# Reading a Binder Interface on a GIY-YIG Domain

## The surface being covered

The binder covers a patch where an N-terminal loop, several strands and parts of the helices of a GIY-YIG domain-containing protein come together. The patch is mixed: greasy and aromatic side chains lie beside exposed backbone and both acidic and basic groups. GIY-YIG domains are best known from enzymes that cut DNA.

Target, GIY-YIG domain-containing protein: MPELAESAPVAKPWFVYLVRAENGALYCGISDDPQRRFAQHQSGKGARFFHSSPAQALVFVEACADKGEALRREIAIKRMKKAAKEALILGWERAETIGLTEVPG

Starting binder, a minibinder of 93 residues: SRRMFRELRPAIVAQYSDPRARLRRPSPIYVRLMRRHGISPQRARIAAEYIREQFRQAFAANPRARDPRVRRRIAERVARQLVASPFMRRLLQ

Modelled complex:
């Protein structure tokens, strides 16, 4: 073979995510822009889930190959028991804080 | 920041050209770099997760990706596409 097959171009991003409400409940959704979607949830323009308990924090984000994968992953995460969802959240939080030292000032 | 992207691209290429690079977690080097340029922790983690996934897909799509020359060629292409991505530019403003 004279040339190697090139990988596909960078795909349009799709993510599955978890948002924690103030009462501790977890909302699972998909978005191509989870930061923007989280802001919509916080401002009251998002899911009705947050009308009784406001969105507090974006606590998990996972990139997917495309929207179809994100939808399948959303279904899988929604079926998880709470302990498994909390394990995903812990892993994502630790990725943020592992090896980082913040110096005040 | 244009300086941040100028630093980010070669860091991504160096990291993912290494055939031992792990694809299960984003590299802390990119998060630290983005944080130095004022990117919030949330945005830095989203970007790093996206970078990792794009490389997972690119390497999975090419069975020759264990060859260092092939891997470097893939890394250079994907990094170029990532820093030019409208999503990445919007996320890391």
């Amino acid at each position: 073979m004279p040339e190697l097959a090139e990988s596909a171009p960078v795909a349009k991003p799709w993510f599955v995510y978890l948002v924690r409400a103030e009462n501790g409940a977890l909302y699972c959704g998909i978005s191509d822009d989870p930061q923007r979607r989280f802001a919509q949830h916080q401002s009251g323009k998002g899911a009705r889930f947050f009308h009784s308990s406001p969105a507090q924090a974006l606590v998990f984000v996972e990139a997917c190959a495309d929207k179809g994968e994100a939808l399948r992953r959303e279904i899988a995460i929604k079926r998880m028991k709470k302990a498994a969802k909390e394990a995903l959240i812990l892993g994502w939080e630790r990725a943020e804080t592992i090896g980082l030292t913040e110096v005040p000032g | 920041s244009r300086r941040m992207f100028r630093e980010l691209r070669p860091a991504i290429v160096a990291q993912y050209s290494d055939p031992r690079a792990r694809l299960r977690r984003p590299s802390p080097i990119y998060v630290r770099l983005m944080r130095r340029h004022g990117i919030s922790p949330q945005r830095a983690r989203i970007a790093a997760e996206y970078i990792r996934e794009q490389f997972r897909q690119a390497f999975a799509a090419n069975p020759r990706a264990r060859d260092p020359r092939v891997r470097r060629r893939i890394a250079e292409r994907v990094a170029r596409q990532l820093v030019a991505s409208p999503f990445m530019r919007r996320l890391l403003q």

Structures and outcomes alike are computed: each effect rests on how a structure prediction model scores the interface, and nothing has been measured.

In the starting model, binder helix 3 does most of the work. Binder I46 sits against target F15, P34 and V61, while binder Y50 lies on target V10, P13 and F15 and hydrogen-bonds to the backbone of A11. Binder R45 pairs with target E96 and also contacts W92. Helices 4 and 5 add contacts to the N-terminal loop and F15. This design is the first parent; each candidate below is compared with the parent of the moment.

## Helix 3 across strands and helices

Claim: the E53R candidate is a better binder than the parent. Agree or disagree?

Prediction: Disagree; it's about equal, and the parent stays. Binder E53, on helix 3, touches target A63 and C64 but sits near E69, a like charge. R53 keeps those contacts, adds A65 and a hydrogen bond to the backbone of A63, and forms a salt bridge with E69. The contacts look richer, so they don't explain the lack of gain.

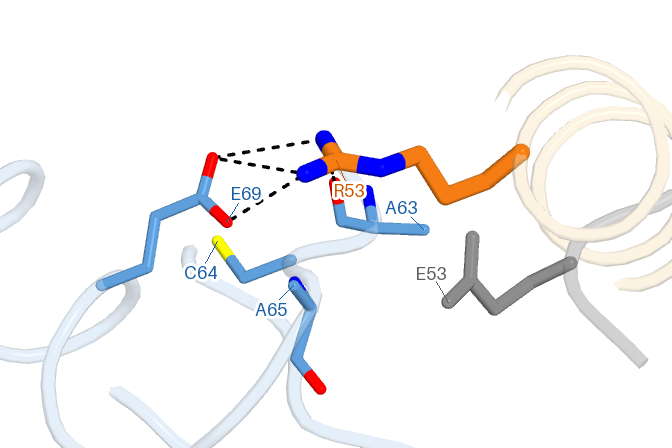
Close-up of E53R, old side chain gray and new one orange, with target A63, C64, A65 and E69 in blue. These views use one predicted model apiece and draw its polar contacts as dashes; the discussion ignores those that don't recur across predictions.

Does I46L/R77Y strengthen the binding of the binder to the target?

Prediction: No, binding gets far weaker, and the parent is kept. Binder I46 fills a greasy spot formed by target F15, P34 and V61; R77, on helix 4, hydrogen-bonds to the backbone of A8. In the candidate, the model places neither new side chain with confidence. Leucine is as greasy as isoleucine but shaped differently, which may matter here. The two mutations came together, so the loss can't be assigned to either.

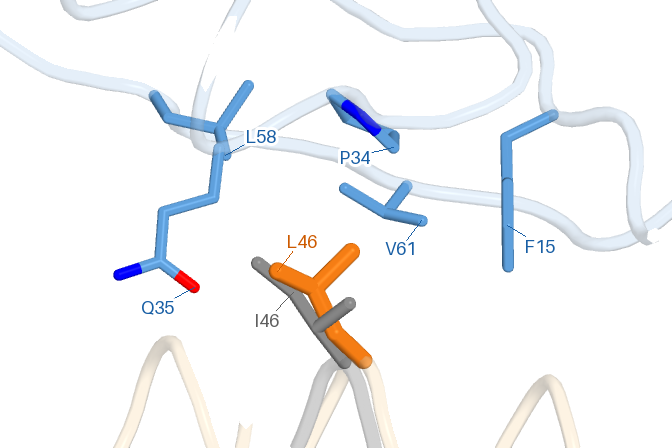
Close-up of I46L with target F15, P34, Q35, L58 and V61.

Should R43T be avoided?

Prediction: Not necessarily; it's neutral, and the parent carries on unchanged. Binder R43, on helix 3, lies against target Q35. The shorter T43 hydrogen-bonds to Q35 instead, while neighboring I46 trades its contact with P34 for one with Q35. A small polar side chain probably suits polar Q35 well enough to offset the lost bulk.

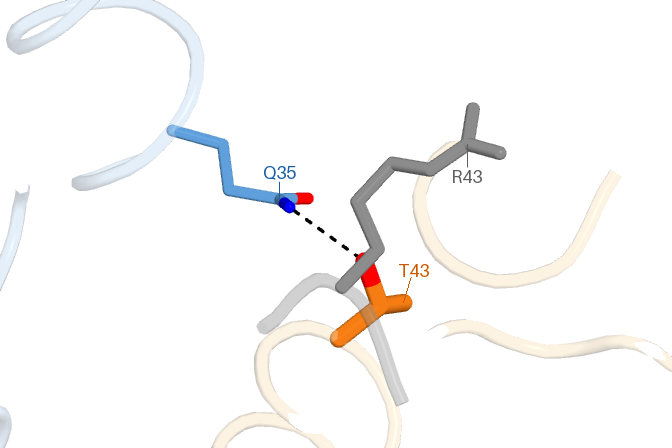
Close-up of R43T with target Q35.

I would appreciate it if you could let me know whether the A58E substitution tends to improve or spoil binding to the target.

Prediction: It tends to spoil it, by a large margin, so the parent remains. Binder A58, on helix 3, has no steady target contact, and neither does E58. Yet the whole pose shifts, and binder P41 loses its contact with target E96. Swapping a tiny side chain for a larger, charged one may disturb the fit, but the contacts don't show how.

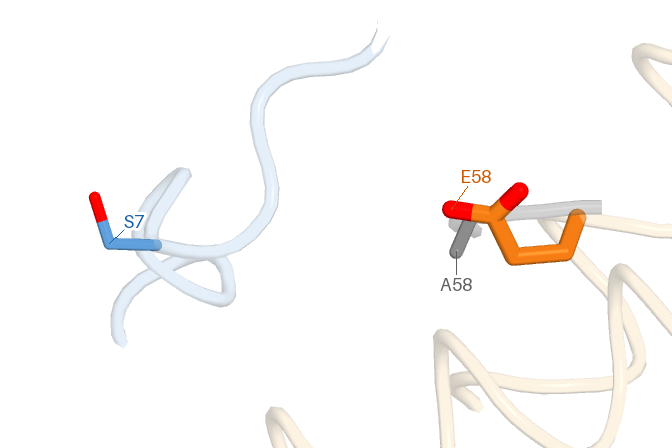
Close-up of A58E with target S7.

Claim: the Q42F/Q54F candidate is a better binder than the parent. Agree or disagree?

Prediction: Disagree; it binds worse, and the parent holds. On helix 3, F42 keeps the parent's contact with target L58 and adds F38. F54 still touches V10 and gains P13, but loses Q54's hydrogen bond to the backbone of A11. Binder Y50 loses its own bond to A11, and Q81 and F87 each drop a contact. Extra greasy packing probably doesn't repay the lost polar contacts, though the pair leaves each mutation's share unknown.

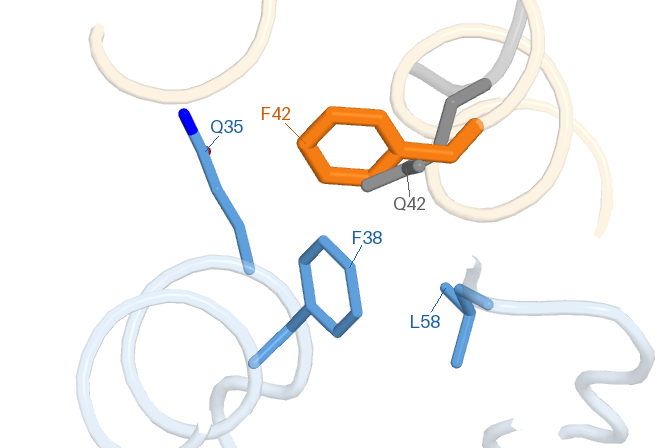
Close-up of Q42F with target Q35, F38 and L58.

## Helix 5 against P13 and F15

Does N62D/F87Y strengthen the binding of the binder to the target?

Prediction: No, binding stays about the same, and the parent is retained. Binder residue 62 lies in a loop with no steady target contact before or after. On helix 5, Y87 keeps F87's contacts with target P13 and F15, as might be expected of two similar aromatic rings. Binder P41 loses its contact with E96, at no clear cost.

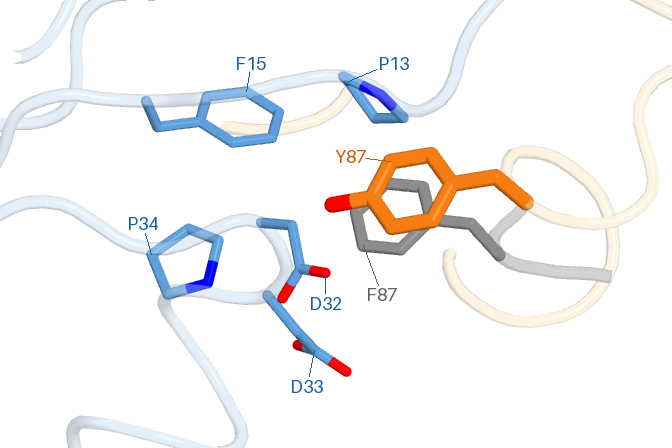
Close-up of F87Y, from the candidate with N62D, with target P13, F15, D32, D33 and P34.

Should P28A/F87Y be avoided?

Prediction: No, it boosts binding, and this candidate becomes the new parent. Binder P28, on helix 2, has no steady target contact; A28 comes just within reach of target A95. Nearby V31 now rests on E96, while P41 leaves E96 and Y50 loses its bond to the A11 backbone. Y87 again keeps F87's contacts with P13 and F15. Since F87Y was also in the neutral pair above, P28A may matter more, but neither was tested alone.

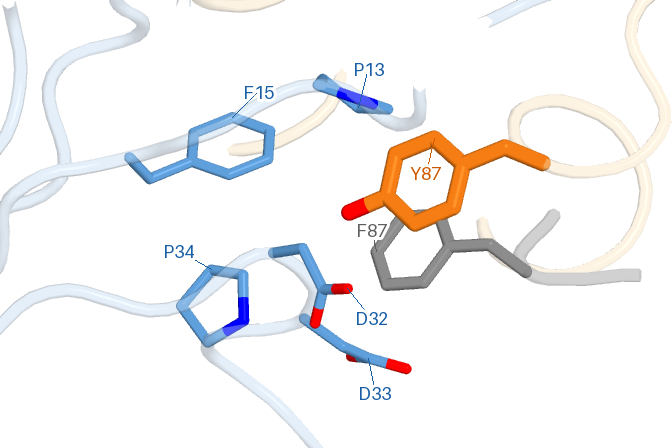
Close-up of F87Y, from the candidate with P28A, with target P13, F15, D32, D33 and P34.

## Position 49, between E62 and W92

I would appreciate it if you could let me know whether the E49D substitution tends to improve or spoil binding to the target.

Prediction: It tends to spoil it, and the parent stays in place. Binder E49, on helix 3, contacts target E62 and hydrogen-bonds to the backbone of A63. D49 does both as well, and binder R45 and Q54 even gain backbone hydrogen bonds, to W92 and A11. Only I46's contact with P34 is lost, exchanged for Q35. Aspartate is shorter, which may strain the fit, but the contacts don't really account for the drop.

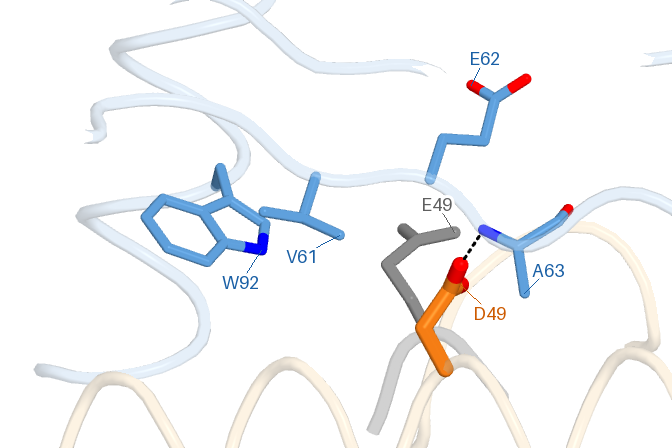
Close-up of E49D with target V61, E62, A63 and W92.

Claim: the E49K candidate is a better binder than the parent. Agree or disagree?

Prediction: Agree, it binds better, and it takes over as the parent. K49 gives up E49's contact with target E62 and its bond to the A63 backbone, and lies against W92 instead. The pose shifts: binder R43 now pairs with D33, Q42 reaches Q35, and Y50 regains its bond to the A11 backbone, while R35 loses its salt bridge with E96. A long, positively charged side chain is probably a good match for the aromatic face of W92.

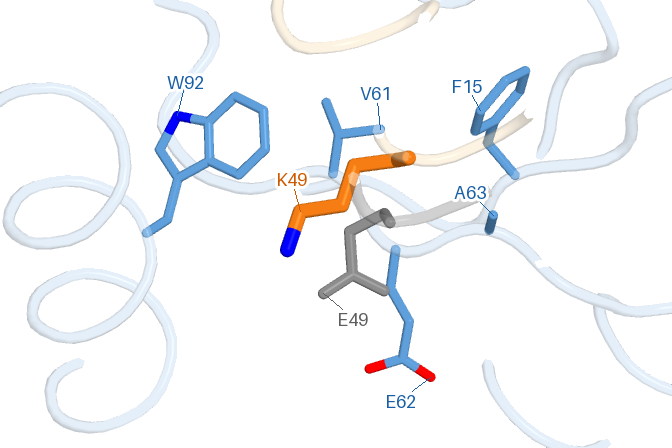
Close-up of E49K with target F15, V61, E62, A63 and W92.

## Helix 4 beside the N-terminal loop

Does Q81E strengthen the binding of the binder to the target?

Prediction: No, binding stays about the same, and the parent is unchanged. Binder Q81, on helix 4, touches target P9. E81 touches P9 and V10, and binder V31 picks up L100. The two side chains are similar in size, and the added charge meets no charged partner here, which may be why little changes.

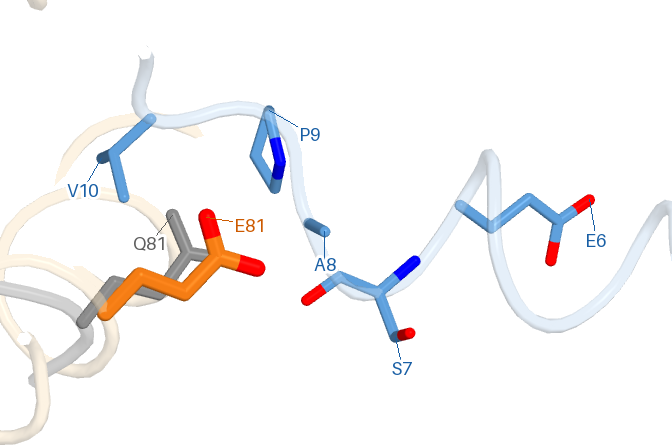
Close-up of Q81E with target E6, S7, A8, P9 and V10.

## Helix 3 revisited, from Q42 to F59

Should Y50L be avoided?

Prediction: Yes, binding drops sharply, and the parent survives. Binder Y50 lies on target P13 and F15 while hydrogen-bonding to the backbone of A11. L50 has no confident placement. Leucine is greasy, but it has neither the aromatic ring nor the hydroxyl, so it probably can't replace both roles.

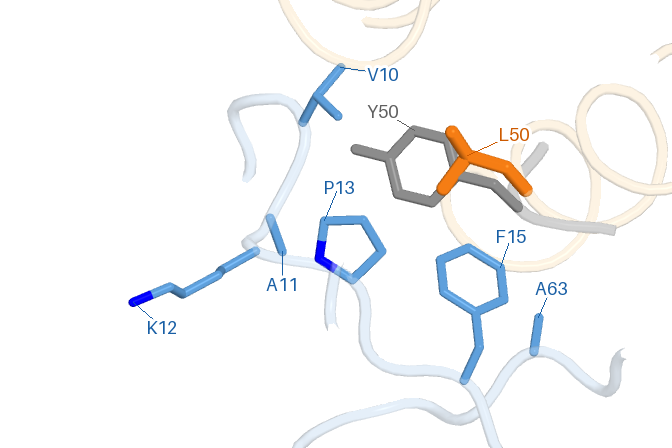
Close-up of Y50L with target V10, A11, K12, P13, F15 and A63.

I would appreciate it if you could let me know whether the R56A substitution tends to improve or spoil binding to the target.

Prediction: It tends to spoil it, and badly, so the parent is kept. Binder R56, on helix 3, makes only a marginal contact with target A65, and A56 isn't placed with confidence. Losing so small a contact doesn't explain so large a drop. Arginine may matter in some way that its target contacts don't reveal.

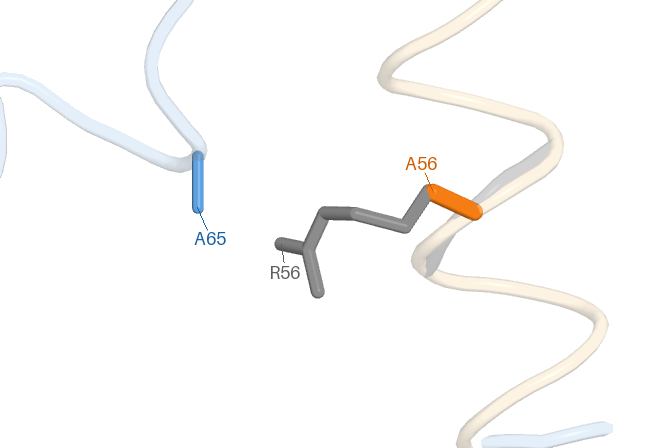
Close-up of R56A, laid onto the earlier design's pose, with target A65.

Claim: the E53F candidate is a better binder than the parent. Agree or disagree?

Prediction: Disagree; it binds far worse, and the parent stands. F53 keeps E53's contacts with target A63, C64 and A65 and removes the like charge near E69. But the pose shifts: binder Q42 loses Q35, R43 loses its salt bridge with D33, and I46 loses F15. New contacts from R35 and Y87 don't make up for this. The bulky ring may fit only by displacing its neighbors.

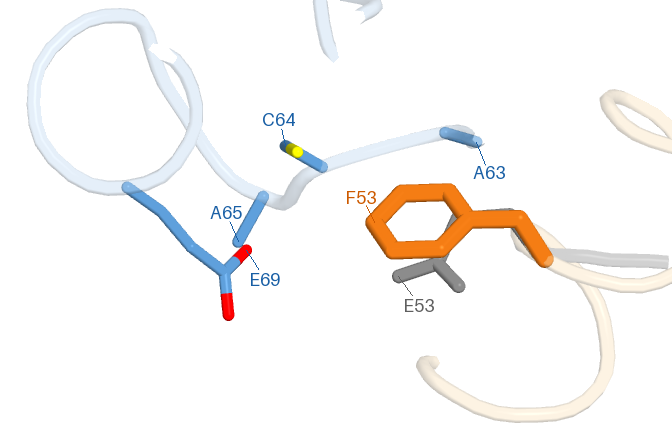
Close-up of E53F with target A63, C64, A65 and E69.

Does K49E/E53Q strengthen the binding of the binder to the target?

Prediction: No, binding gets weaker, and the parent is retained. E49 returns to target E62 and A63, including the backbone bond, and leaves W92. Q53 sheds the like charge near E69 but also the contact with A65. Binder R43 swaps its salt bridge with D33 for a hydrogen bond to Q35. Since K49E undoes a mutation predicted to help, it could account for the loss; what E53Q adds is unclear.

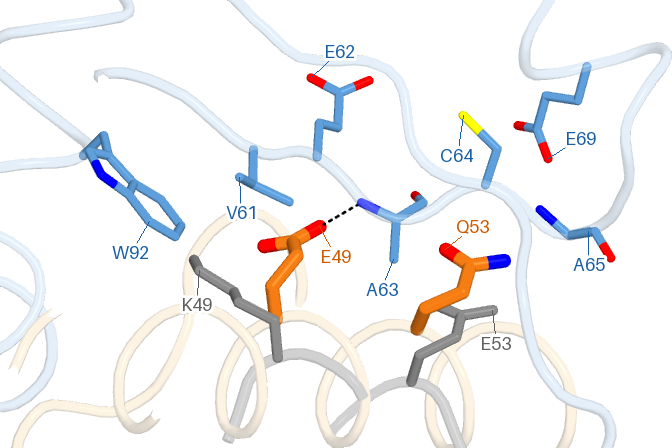
Close-up of E53Q and K49E with target V61, E62, A63, C64, A65, E69 and W92.

Should Q42E/K49E be avoided?

Prediction: Yes, binding drops by a large margin, and the parent remains. E42 keeps Q42's hydrogen bond to target Q35 but loses L58. E49 again trades W92 for E62 and A63, binder R43 loses D33, and I46 loses P34. Undoing K49 probably costs something; a charge at 42, next to greasy L58, may add to it, but the pair doesn't separate them.

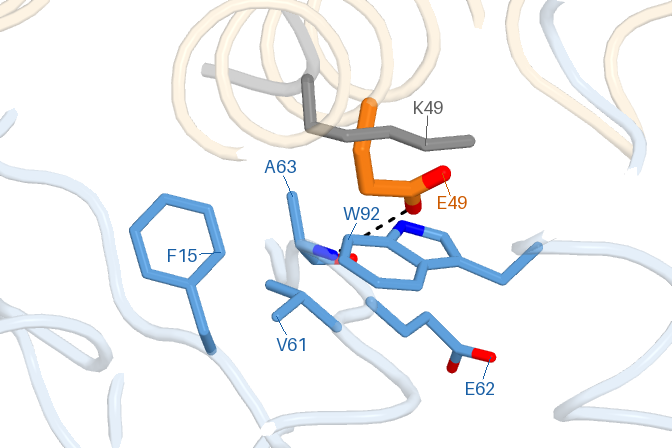
Close-up of K49E, from the candidate with Q42E, with target F15, V61, E62, A63 and W92.

I would appreciate it if you could let me know whether the K49N substitution tends to improve or spoil binding to the target.

Prediction: It tends to spoil it, heavily, so the parent stays. N49 hydrogen-bonds to the backbone of target A63 but no longer touches W92. The pose shifts, and binder Q42 loses Q35 while R43 loses D33. Asparagine is short and uncharged, so it probably can't cover W92 as lysine does.

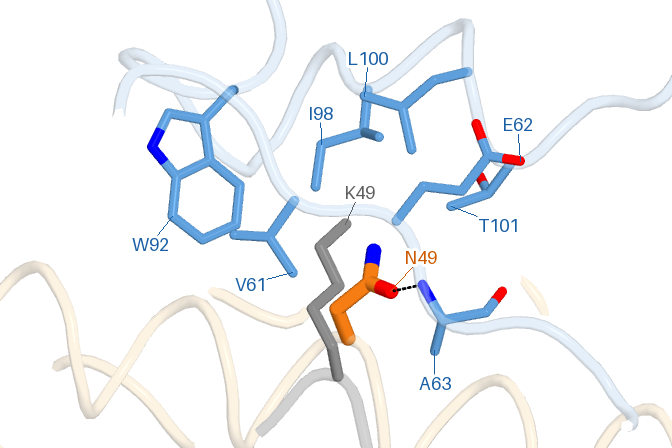
Close-up of K49N with target V61, E62, A63, W92, I98, L100 and T101.

Claim: the Q42E/F59L candidate is a better binder than the parent. Agree or disagree?

Prediction: Disagree; it binds far worse, and the parent is unchanged. Binder Q42 bonds to target Q35 and touches L58, whereas F59, also on helix 3, has no steady target contact. Neither new side chain is placed with confidence. The added charge at 42 may hurt, and so may the loss of an aromatic ring at 59; the pair can't say which.

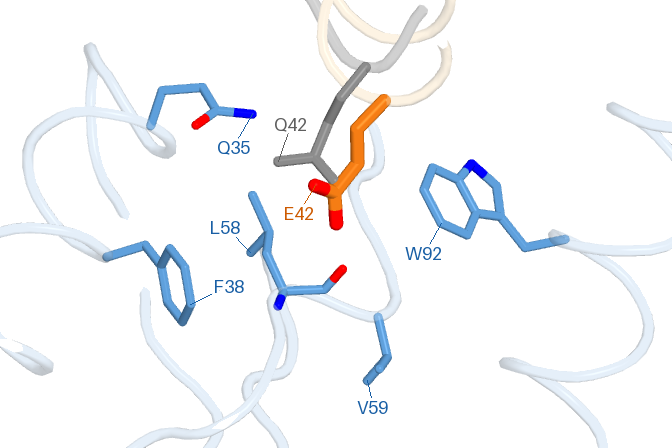
Close-up of Q42E, from the candidate with F59L, with target Q35, F38, L58, V59 and W92.

Does Y50V/Q57M strengthen the binding of the binder to the target?

Prediction: No, binding gets far weaker, and the parent holds. Y50's contacts with target P13, F15 and the A11 backbone go, as does Q57's contact with A65; neither new side chain is placed with confidence. Like leucine, valine lacks the ring and the hydroxyl, which probably explains much of the loss. Q57M's part remains unknown.

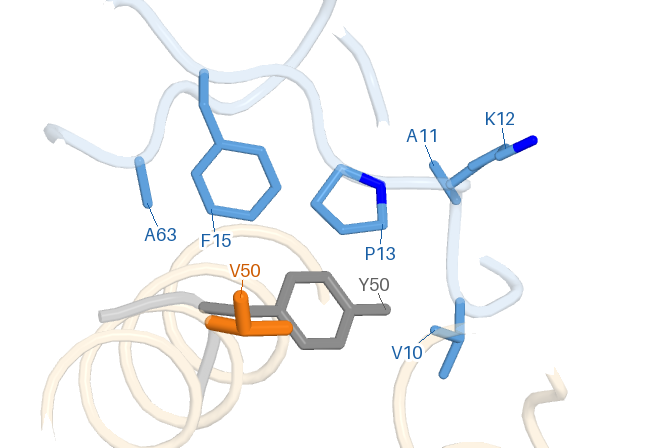
Close-up of Y50V with target V10, A11, K12, P13, F15 and A63.

## The best design

The best design carries P28A, F87Y and E49K, and is predicted to bind far better than the start.

Final binder: SRRMFRELRPAIVAQYSDPRARLRRPSAIYVRLMRRHGISPQRARIAAKYIREQFRQAFAANPRARDPRVRRRIAERVARQLVASPYMRRLLQ

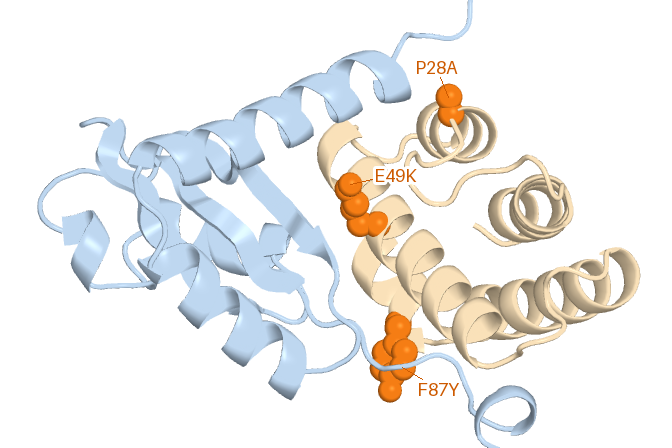
The whole final complex, target pale blue and binder pale orange, with the side chains that differ from the start as orange spheres.

## What this target wants from a binder

The predictions favor a helix 3 that mixes aromatic, greasy and polar contacts. Position 50 is the clearest case: tyrosine covers target P13 and F15 and bonds to the A11 backbone, and both greasy replacements fare far worse, one of them alongside Q57M. Position 49 favors a long, positive side chain against W92; glutamate, aspartate and asparagine all do less well.

Isoleucine at 46 suits the greasy spot around target F15, P34 and V61, though its one replacement came with R77Y. Glutamine at 42 serves both Q35 and L58; its replacements all did worse, but always in company. Position 53 tolerates arginine, but phenylalanine is best avoided. At 87, tyrosine keeps the aromatic contact, though its own benefit was never isolated.

R45, which pairs with target E96 and contacts W92, was never varied, so its value is only inferred. Finally, the predictions favor leaving A58 and R56 alone, even though their target contacts are slight or absent: a residue can matter without visibly touching the target.